Scientist: Let's open on the starting design, a nanobody aimed at an endonuclease from Bifidobacterium, of which our sequence may be only one domain. Both chains are numbered sequentially from their first residue.
Target sequence: MLDRNWRSRYGELDVVALSPERTVLFVEVKTRRGIRYGVPQEAVTARKQANLRRAGVQWLLAAEHRLSHNGIRFDVISIVVPAGGKPVVRHIREAF
Starting nanobody: EVQLAESGGGLVEPGGSLRLSCAASGRTFSDLYIGWGRQAPGKQRELVATIFGDGPELYVDSVKGRFTISRDNAKNTVYLQMNSLKPEDTAVYYCNALFRHGGRVYLISWGQGTQVTVSS

Backbone model:
């Protein structure tokens, strides 16, 4: 994991990671509480997608984040925490 | 392989105007992300103007009302119109853009930069 909870004026990057293929992963973590299992998570809005792309580019501009990489990707981790139950986690690769 | 080439920089008096151009070769600009950044002496690079598809352009507060980002798809070129220039705008200006590499994996490309100097 390269970074977490990194803030920019465009928003927060929840997780920044590097894959074995050297793709930089910008991961949005969405948590829903108090809903039953099987209820679909809402998709990342087009506005949020644009802002996350801007935040990702801003992250790459910082001198401390200079690294060799083969591209960038945006993923979503969906976490559903039902009332009285354990979290259910899904990893949606290449979400947008 | 994509390459970005900036042009239009130079020396200008305070209050003057410049129009920067960024031409892409190898690929057309996408509807994802296009931006202009700058790096002033002794400072970190910052994004100053961005386009997302056909949506609203976003600007850093220090340039709002003075700078305008635009694109000409027929020429595969992005512009930064800079008006009412101030000495604080002195920097190397870089264009940058995301290009689709495969599926939803993107490459970010950066130009080499063009110098803008605002001085009496």
């Amino acid at each position: 994991m390269l970074d977490r909870n990194w803030r920019s004026r465009y928003g927060e990057l929840d997780v920044v990671a590097l894959s074995p293929e050297r793709t930089v992963l910008f991961v949005e973590v969405k948590t829903r509480r108090g809903i039953r299992y099987g209820v679909p998570q809402e998709a990342v809005t087009a506005r949020k997608q644009a802002n996350l792309r801007r935040a990702g580019v801003q992250w790459l501009l910082a001198a401390e984040h200079r690294l060799s990489h083969n591209g960038i990707r945006f993923d979503v981790i969906s976490i559903v925490v039902p009332a009285g139950g354990k979290p259910v986690v899904r990893h949606i690769r290449e979400a947008f | 392989e994509v390459q970005l080439a900036e042009s239009g920089g130079g020396l200008v008096e305070p209050g003057g105007s410049l129009r920067l151009s960024c031409a892409a070769s190898g690929r057309t600009f996408s509807d994802l992300y296009i931006g202009w950044g700058r790096q002033a002496p002794g400072k970190q690079r910052e994004l100053v103007a961005t386009i997302f598809g056909d949506g609203p352009e976003l600007y850093v507060d220090s340039v709002k009302g003075r700078f305008t980002i635009s694109r000409d798809n027929a020429k595969n070129t992005v512009y930064l119109q800079m008006n009412s220039l101030k000495p604080e705008d002195t920097a190397v200006y870089y264009c940058n853009a995301l290009f689709r590499h495969g599926g939803r994996v993107y490459l970010i490309s950066w130009g080499q930069g063009t110098q803008v100097t605002v001085s009496s």
How does it sit?

Colleague: It leans mainly on CDR2 and CDR3. The nanobody's T50 hydrogen-bonds to the target's R54, and its F52 packs against A50 and R53. Its L47, I108 and W110 cover a greasy helix face formed by the target's V57, L60 and L61. Further along, the nanobody's Y106 lies over I72, F74 and F96 of the target, while its R104 holds the tail, E94 to F96. One awkward spot is the nanobody's R45, which sits near the target's R66, positive facing positive. Keep in mind that nothing here was measured at the bench: the structures and the effects on binding are all computed predictions.

Scientist: Start in CDR1, with Y33R. Should that replacement be considered a gain-of-binding variant?

Colleague: No, it is predicted to lose binding, so the starting design remains the running best. Y33 packs on the target's R54 and V57. R33 packs on R53 instead, bringing one positive charge close to another. That repulsion is a likely reason for the loss. F52 also gives up its packing on A50, and L47 its packing on V57.

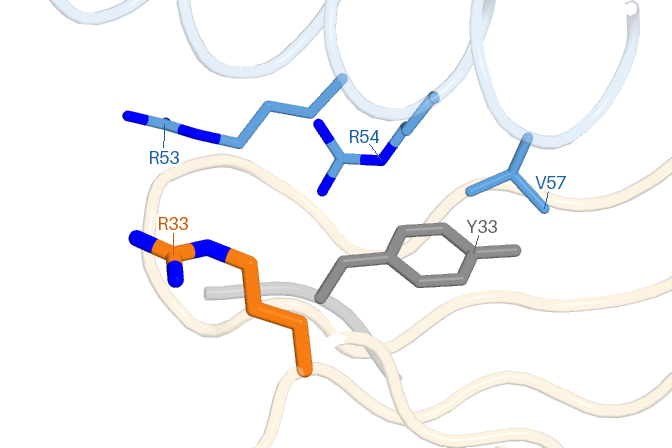
Close-up of Y33R, with the old side chain in gray, the new one in orange and the target's R53, R54 and V57 in blue. Each close-up shows one of several predicted models, with close polar atoms joined by dashes; the text follows the consensus of the predictions, so the two can differ.

Scientist: Now CDR3, and Y106D. Does this turn the nanobody into a better or a worse binder?

Colleague: A worse binder, by prediction, and the running best is unchanged. Y106 does a lot of work: its backbone pairs with the backbone of the target's I72, its ring packs on I72, F74 and F96, and its side chain hydrogen-bonds to the backbone of F96. For D106 the model offers no placement it trusts, so any contacts are unknown. Probably a small, charged side chain is a poor substitute for an aromatic ring on such a greasy patch.

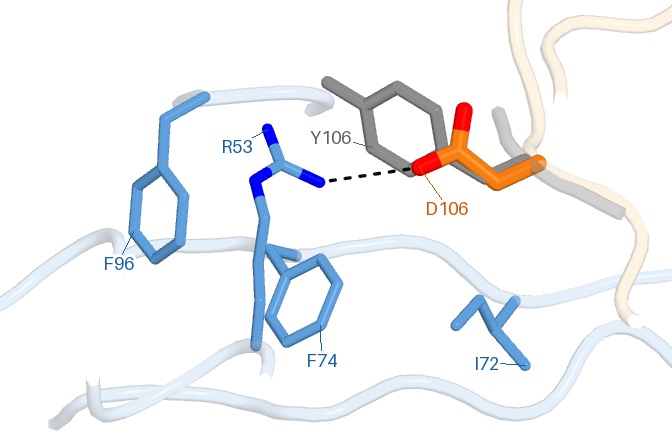
Close-up of Y106D, with the target's R53, I72, F74 and F96.

Scientist: Staying in that loop, how should the R104G mutant be ranked against the running best in binding the target?

Colleague: Level with it, on the predictions, so the replacement isn't carried forward. R104 packs on the target's E94, A95 and F96, with a backbone hydrogen bond to E94 and a side-chain one to the backbone of A95. G104 makes only light contact in that area. But the whole pose shifts, and the nanobody's E46 now forms a salt bridge with the target's R66. That new charge pairing may offset what the arginine gave.

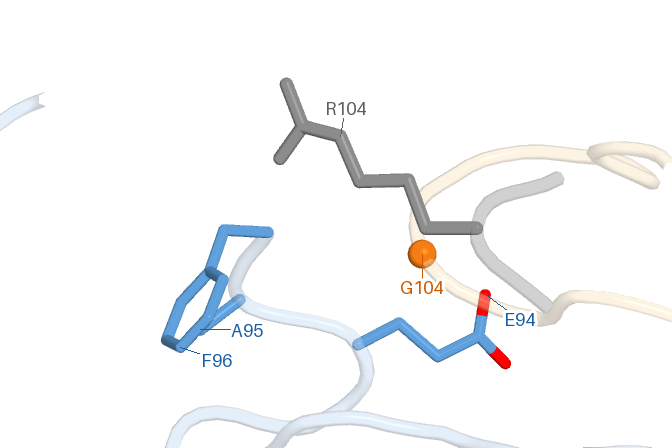
Close-up of R104G, with the target's E94, A95 and F96.

Scientist: Same position, different side chain: does R104V confer improved recognition of the target?

Colleague: No, recognition is predicted to worsen, and by a large margin. The running best keeps R104. There is no reliable pose for V104, so we can't say which of the arginine's contacts with E94, A95 and F96 survive. Valine can't form the side-chain hydrogen bond, but neither can glycine, which came out level. The missing bond alone therefore doesn't account for so steep a drop, and the contacts leave it unexplained.

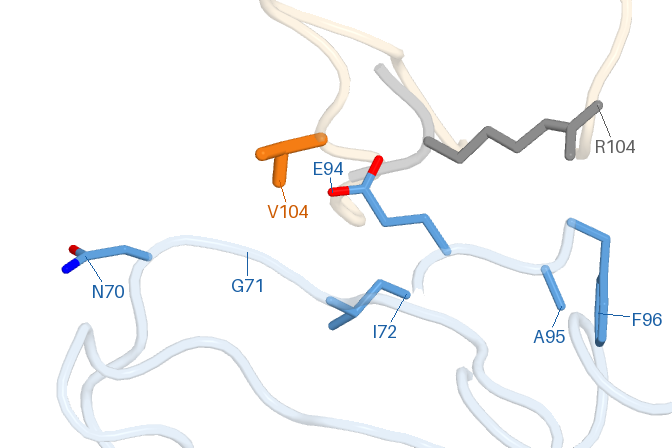
Close-up of R104V, laid onto the earlier design's pose, with the target's N70, G71, I72, E94, A95 and F96.

Scientist: Over to CDR2 and T50L. Would you call that a gain-of-binding variant?

Colleague: No, the prediction is a large loss of binding, and T50 stays in the running best. T50 hydrogen-bonds to the target's R54. The model can't settle on a pose for L50, but leucine's side chain has no polar group with which to replace that bond. Losing a polar partner for the arginine is a plausible cause.

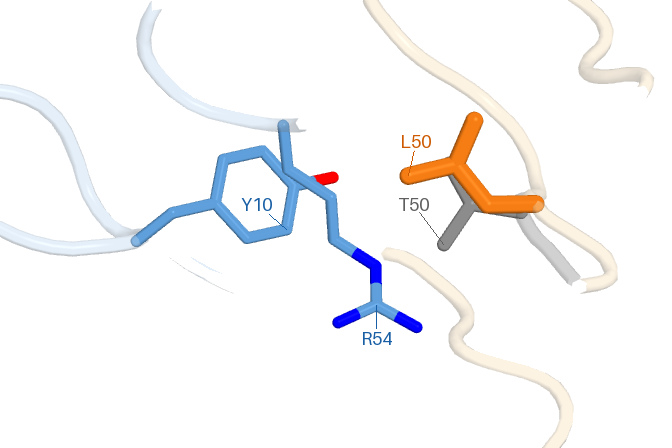
Close-up of T50L, laid onto the earlier design's pose, with the target's Y10 and R54.

Scientist: Next, two replacements at once: F52Y in CDR2 and L98P in CDR3. Is the double mutant a better or a worse binder?

Colleague: Worse, according to the predictions, so neither replacement is kept. F52 packs on the target's A50 and R53, and L98 on R53, V57 and I72. Neither new residue is placed with any confidence. Proline is rigid and could disturb the CDR3 loop, but with both changes made together, the loss can't be pinned on either.

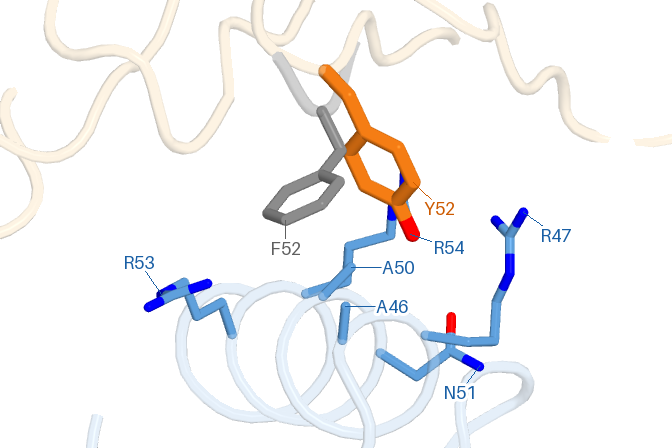
Close-up of F52Y, laid onto the earlier design's pose, with the target's A46, R47, A50, N51, R53 and R54.

Scientist: Another pair, both in CDR3: Y106L with I108Y. Where does this mutant rank against the running best?

Colleague: Above it, by prediction, so it becomes the new running best, carrying L106 and Y108. L106 keeps the backbone pairing with the target's I72 and still packs there, but gives up F74 and F96. I108 had packed on V57 and L60. Y108 reaches elsewhere, with a hydrogen bond to H69, packing on H69, N70 and G71, and a backbone pairing with N70. The pose shifts too, and E46 forms its salt bridge with R66. The tyrosine probably suits this polar loop because it can both pack and hydrogen-bond, though the two replacements aren't separated.

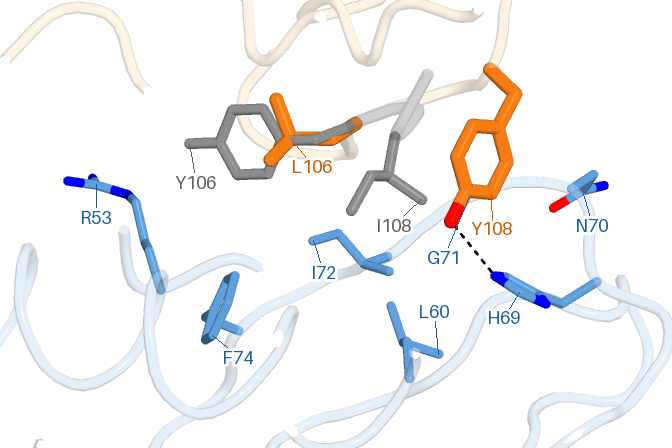
Close-up of Y106L and I108Y, with the target's R53, L60, H69, N70, G71, I72 and F74.

Scientist: On that new background, does combining L98N with Y108F improve recognition of the target?

Colleague: No, recognition is expected to be far worse, and the running best stands. L98 packs on the target's I72, and Y108 holds H69, N70 and G71. Neither N98 nor F108 gets a trustworthy pose. Asparagine is polar where leucine met a greasy residue, and phenylalanine lacks the hydroxyl that tyrosine can use to bond with H69. Either could contribute, and the pair doesn't tell us how much.

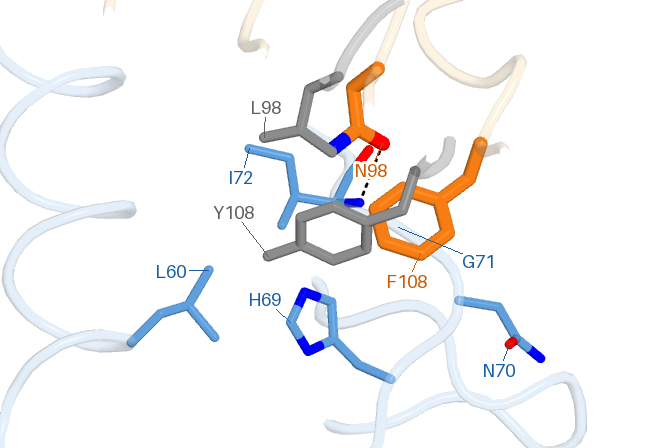
Close-up of Y108F and L98N, with the target's L60, H69, N70, G71 and I72.

Scientist: Back in CDR2, should P56T count as a gain-of-binding variant?

Colleague: Yes, it is predicted to gain binding, and T56 joins the running best. P56 only packs on the target's R54, whereas T56 hydrogen-bonds to it. A polar side chain beside an arginine is a reasonable explanation. There is a small cost elsewhere, as R104 loses a side-chain hydrogen bond to the backbone of E94.

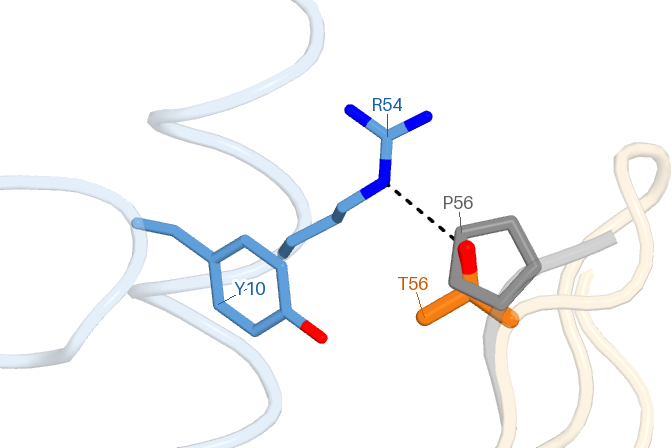
Close-up of P56T, with the target's Y10 and R54.

Scientist: Then D54H in CDR2 together with Y108L in CDR3: better or worse binder?

Colleague: A worse one, the predictions say, so D54 and Y108 both stay. D54 forms a salt bridge with the target's R54, and H54 finds no steady contact at all. L108 still packs on H69 and N70 and keeps the backbone pairing with N70, but loses the hydrogen bond to H69. Losing the negative charge that faces R54 may well hurt, yet the change at 108 could share the blame.

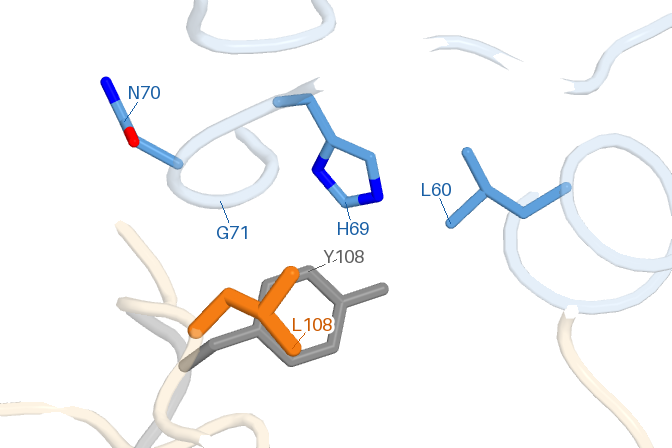
Close-up of Y108L, with the target's L60, H69, N70 and G71.

Scientist: Two more in CDR3, R100F and Y108F. How does that mutant rank against the running best?

Colleague: Far below it, in the computed ranking, and the running best doesn't change. R100 sits near the target's R53, like charge to like charge. F100 removes that clash and packs on R53 and F74. F108, however, moves onto G71 and I72, leaving H69 and N70, and R104 loses both of its hydrogen bonds to the tail. Without its hydroxyl, position 108 may no longer be anchored at H69, but the two replacements can't be untangled here.

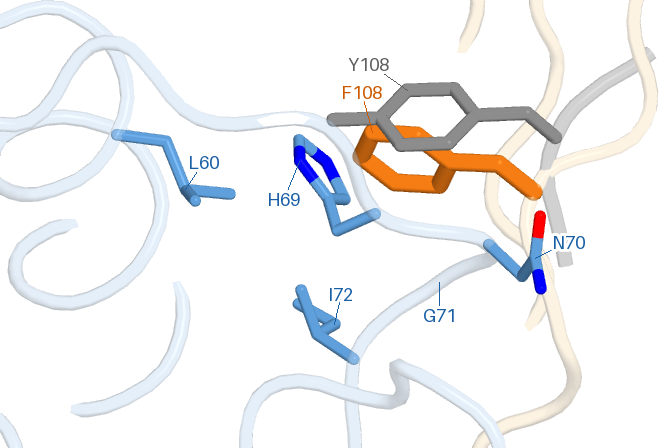
Close-up of Y108F, with the target's L60, H69, N70, G71 and I72.

Scientist: R104G came up earlier on the starting design. Does it improve recognition on the present background?

Colleague: No, here recognition is predicted to worsen, so R104 remains. G104 keeps the backbone hydrogen bond to the target's E94 but loses the packing on E94, A95 and F96, along with the side-chain bond to the backbone of A95. On the starting design, the same replacement came with a new salt bridge between E46 and R66. The running best already has that bridge, so perhaps nothing is left to offset the missing side chain.

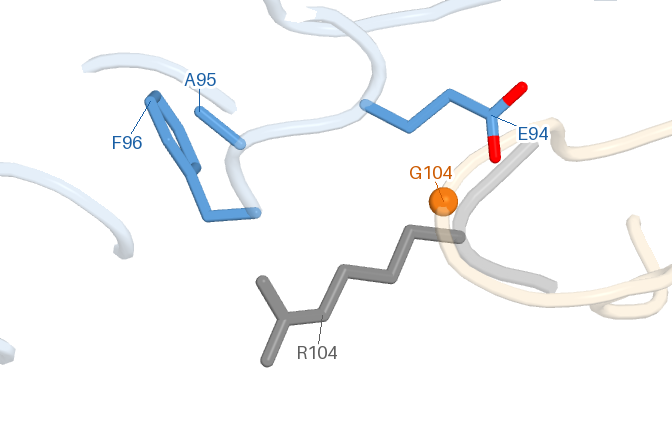
Close-up of R104G on the later background, with the target's E94, A95 and F96.

Scientist: What about L107F, also in CDR3? Is it a gain-of-binding variant?

Colleague: No, binding is predicted to be neutral, and L107 is retained. Both side chains merely graze the target's N70 and G71. With so little contact before or after, the extra bulk of phenylalanine probably has little to act on.

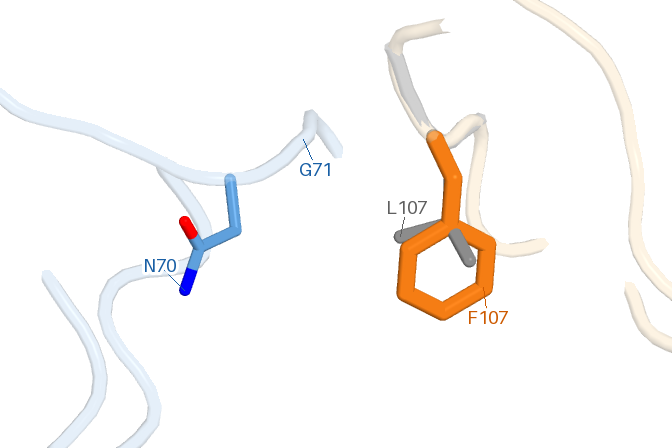
Close-up of L107F, with the target's N70 and G71.

Scientist: And G102P, in the same loop: does it make a better or a worse binder?

Colleague: A worse binder is the prediction, so G102 stays in the running best. Neither G102 nor P102 has a steady contact with the target, so the effect must be indirect. R104 loses its backbone hydrogen bond to E94, while V60 gains some packing on L61. Proline is stiffer than glycine, and that may disturb how the loop presents R104.

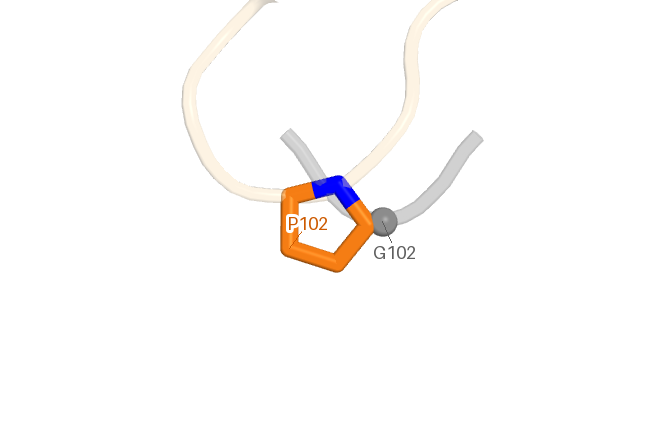
Close-up of G102P, where no target residue is close enough to be drawn.

Scientist: Now Y33W in CDR1 paired with L107H in CDR3. How would you rank it against the running best?

Colleague: Level, as far as the predictions can tell, so neither replacement is adopted. Y33 now packs on the target's R53, and W33 covers both R53 and V57. H107 grazes N70 and G71 just as L107 does. Against that, L98 loses its packing on I72, and Y108 its backbone pairing with N70. The larger tryptophan surface may be balancing those losses.

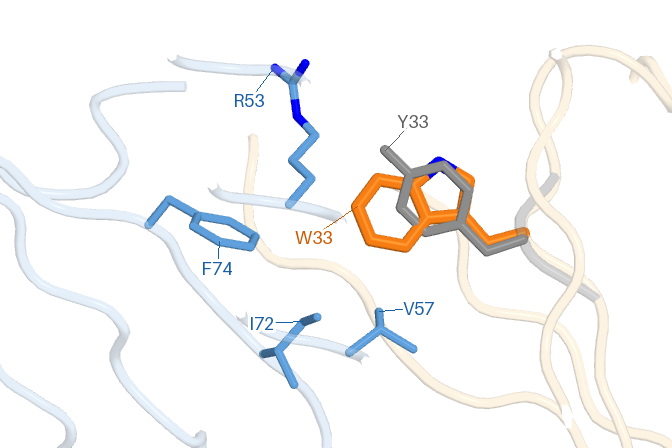
Close-up of Y33W, with the target's R53, V57, I72 and F74.

Scientist: Let's revisit position 106, this time with L106T. Does recognition of the target improve?

Colleague: No, it is predicted to worsen, and L106 is kept. L106 packs on the target's I72 and pairs with it backbone to backbone. T106 touches I72 only lightly and loses the pairing, while R104 drops both hydrogen bonds to the tail. Threonine is smaller and more polar than leucine, which probably makes it a weaker match for I72.

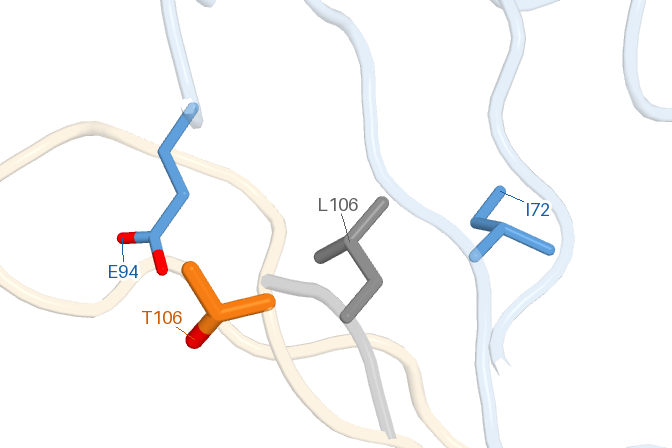
Close-up of L106T, with the target's I72 and E94.

Scientist: Position 33 once more, with Y33I. Is this a gain-of-binding variant?

Colleague: Yes, a gain of binding is predicted, and I33 enters the running best. The contacts don't really explain why. Y33 packs on the target's R53, whereas I33 has no steady contact with the target. The only new contact is L107 packing on N70.

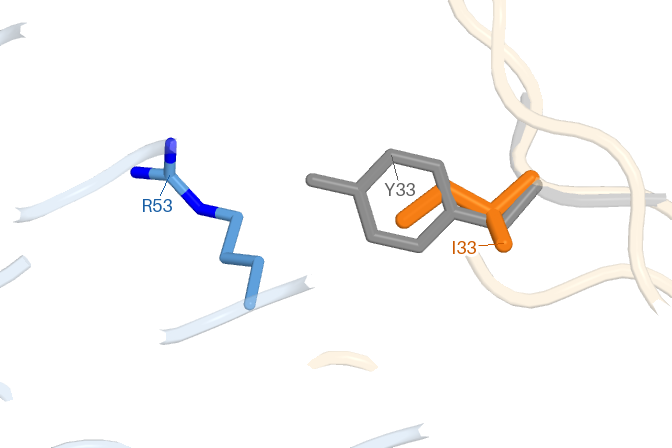
Close-up of Y33I, with the target's R53.

Scientist: Where does that leave the design?

Colleague: With the overall best of the series, which carries Y33I, P56T, Y106L and I108Y. It is predicted to bind far better than the starting design, though its modelled interface is only moderately confident.
Final design: EVQLAESGGGLVEPGGSLRLSCAASGRTFSDLIIGWGRQAPGKQRELVATIFGDGTELYVDSVKGRFTISRDNAKNTVYLQMNSLKPEDTAVYYCNALFRHGGRVLLYSWGQGTQVTVSS

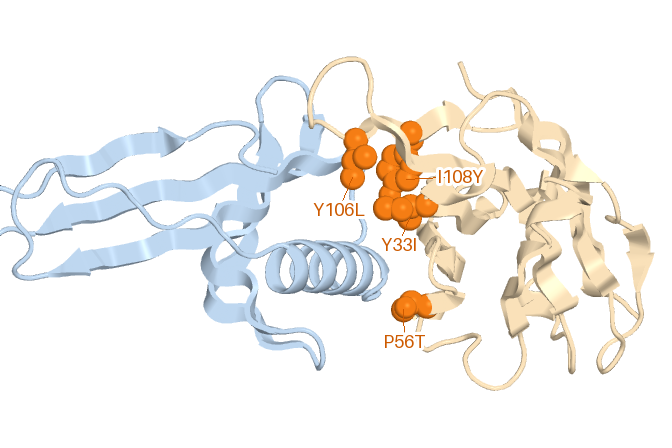
The whole final complex, with the target in pale blue, the binder in pale orange and the side chains that differ from the start shown as orange spheres.

Scientist: So what does this target want from a binder?

Colleague: First, the predictions favor answering its arginines with polar or acidic side chains. Around the target's R54, that means threonine at binder positions 50 and 56 and aspartate at 54, although D54 was only replaced alongside Y108. E46 pairs with R66, but was never varied. Avoid placing new positive charge near R53, as Y33R does. Position 33 needn't grip anything: isoleucine is favored there, and tryptophan came out level alongside L107H.

In CDR3, keep arginine at 104 for the tail, E94 to F96. Valine there is predicted to be far worse, and glycine was level only on the starting design. Position 106 wants a greasy side chain against I72, not aspartate or threonine. Leucine serves well, though it arrived together with Y108. Tyrosine looks best at 108, facing H69, N70 and G71, but every change there came with another. Leucine at 98 carries the same doubt. Position 107 is tolerant, and proline at 102 is best avoided.

Finally, L47, L58 and V60 give the helix around V57 and L61 the greasy cover it seems to want, although none of them was tested.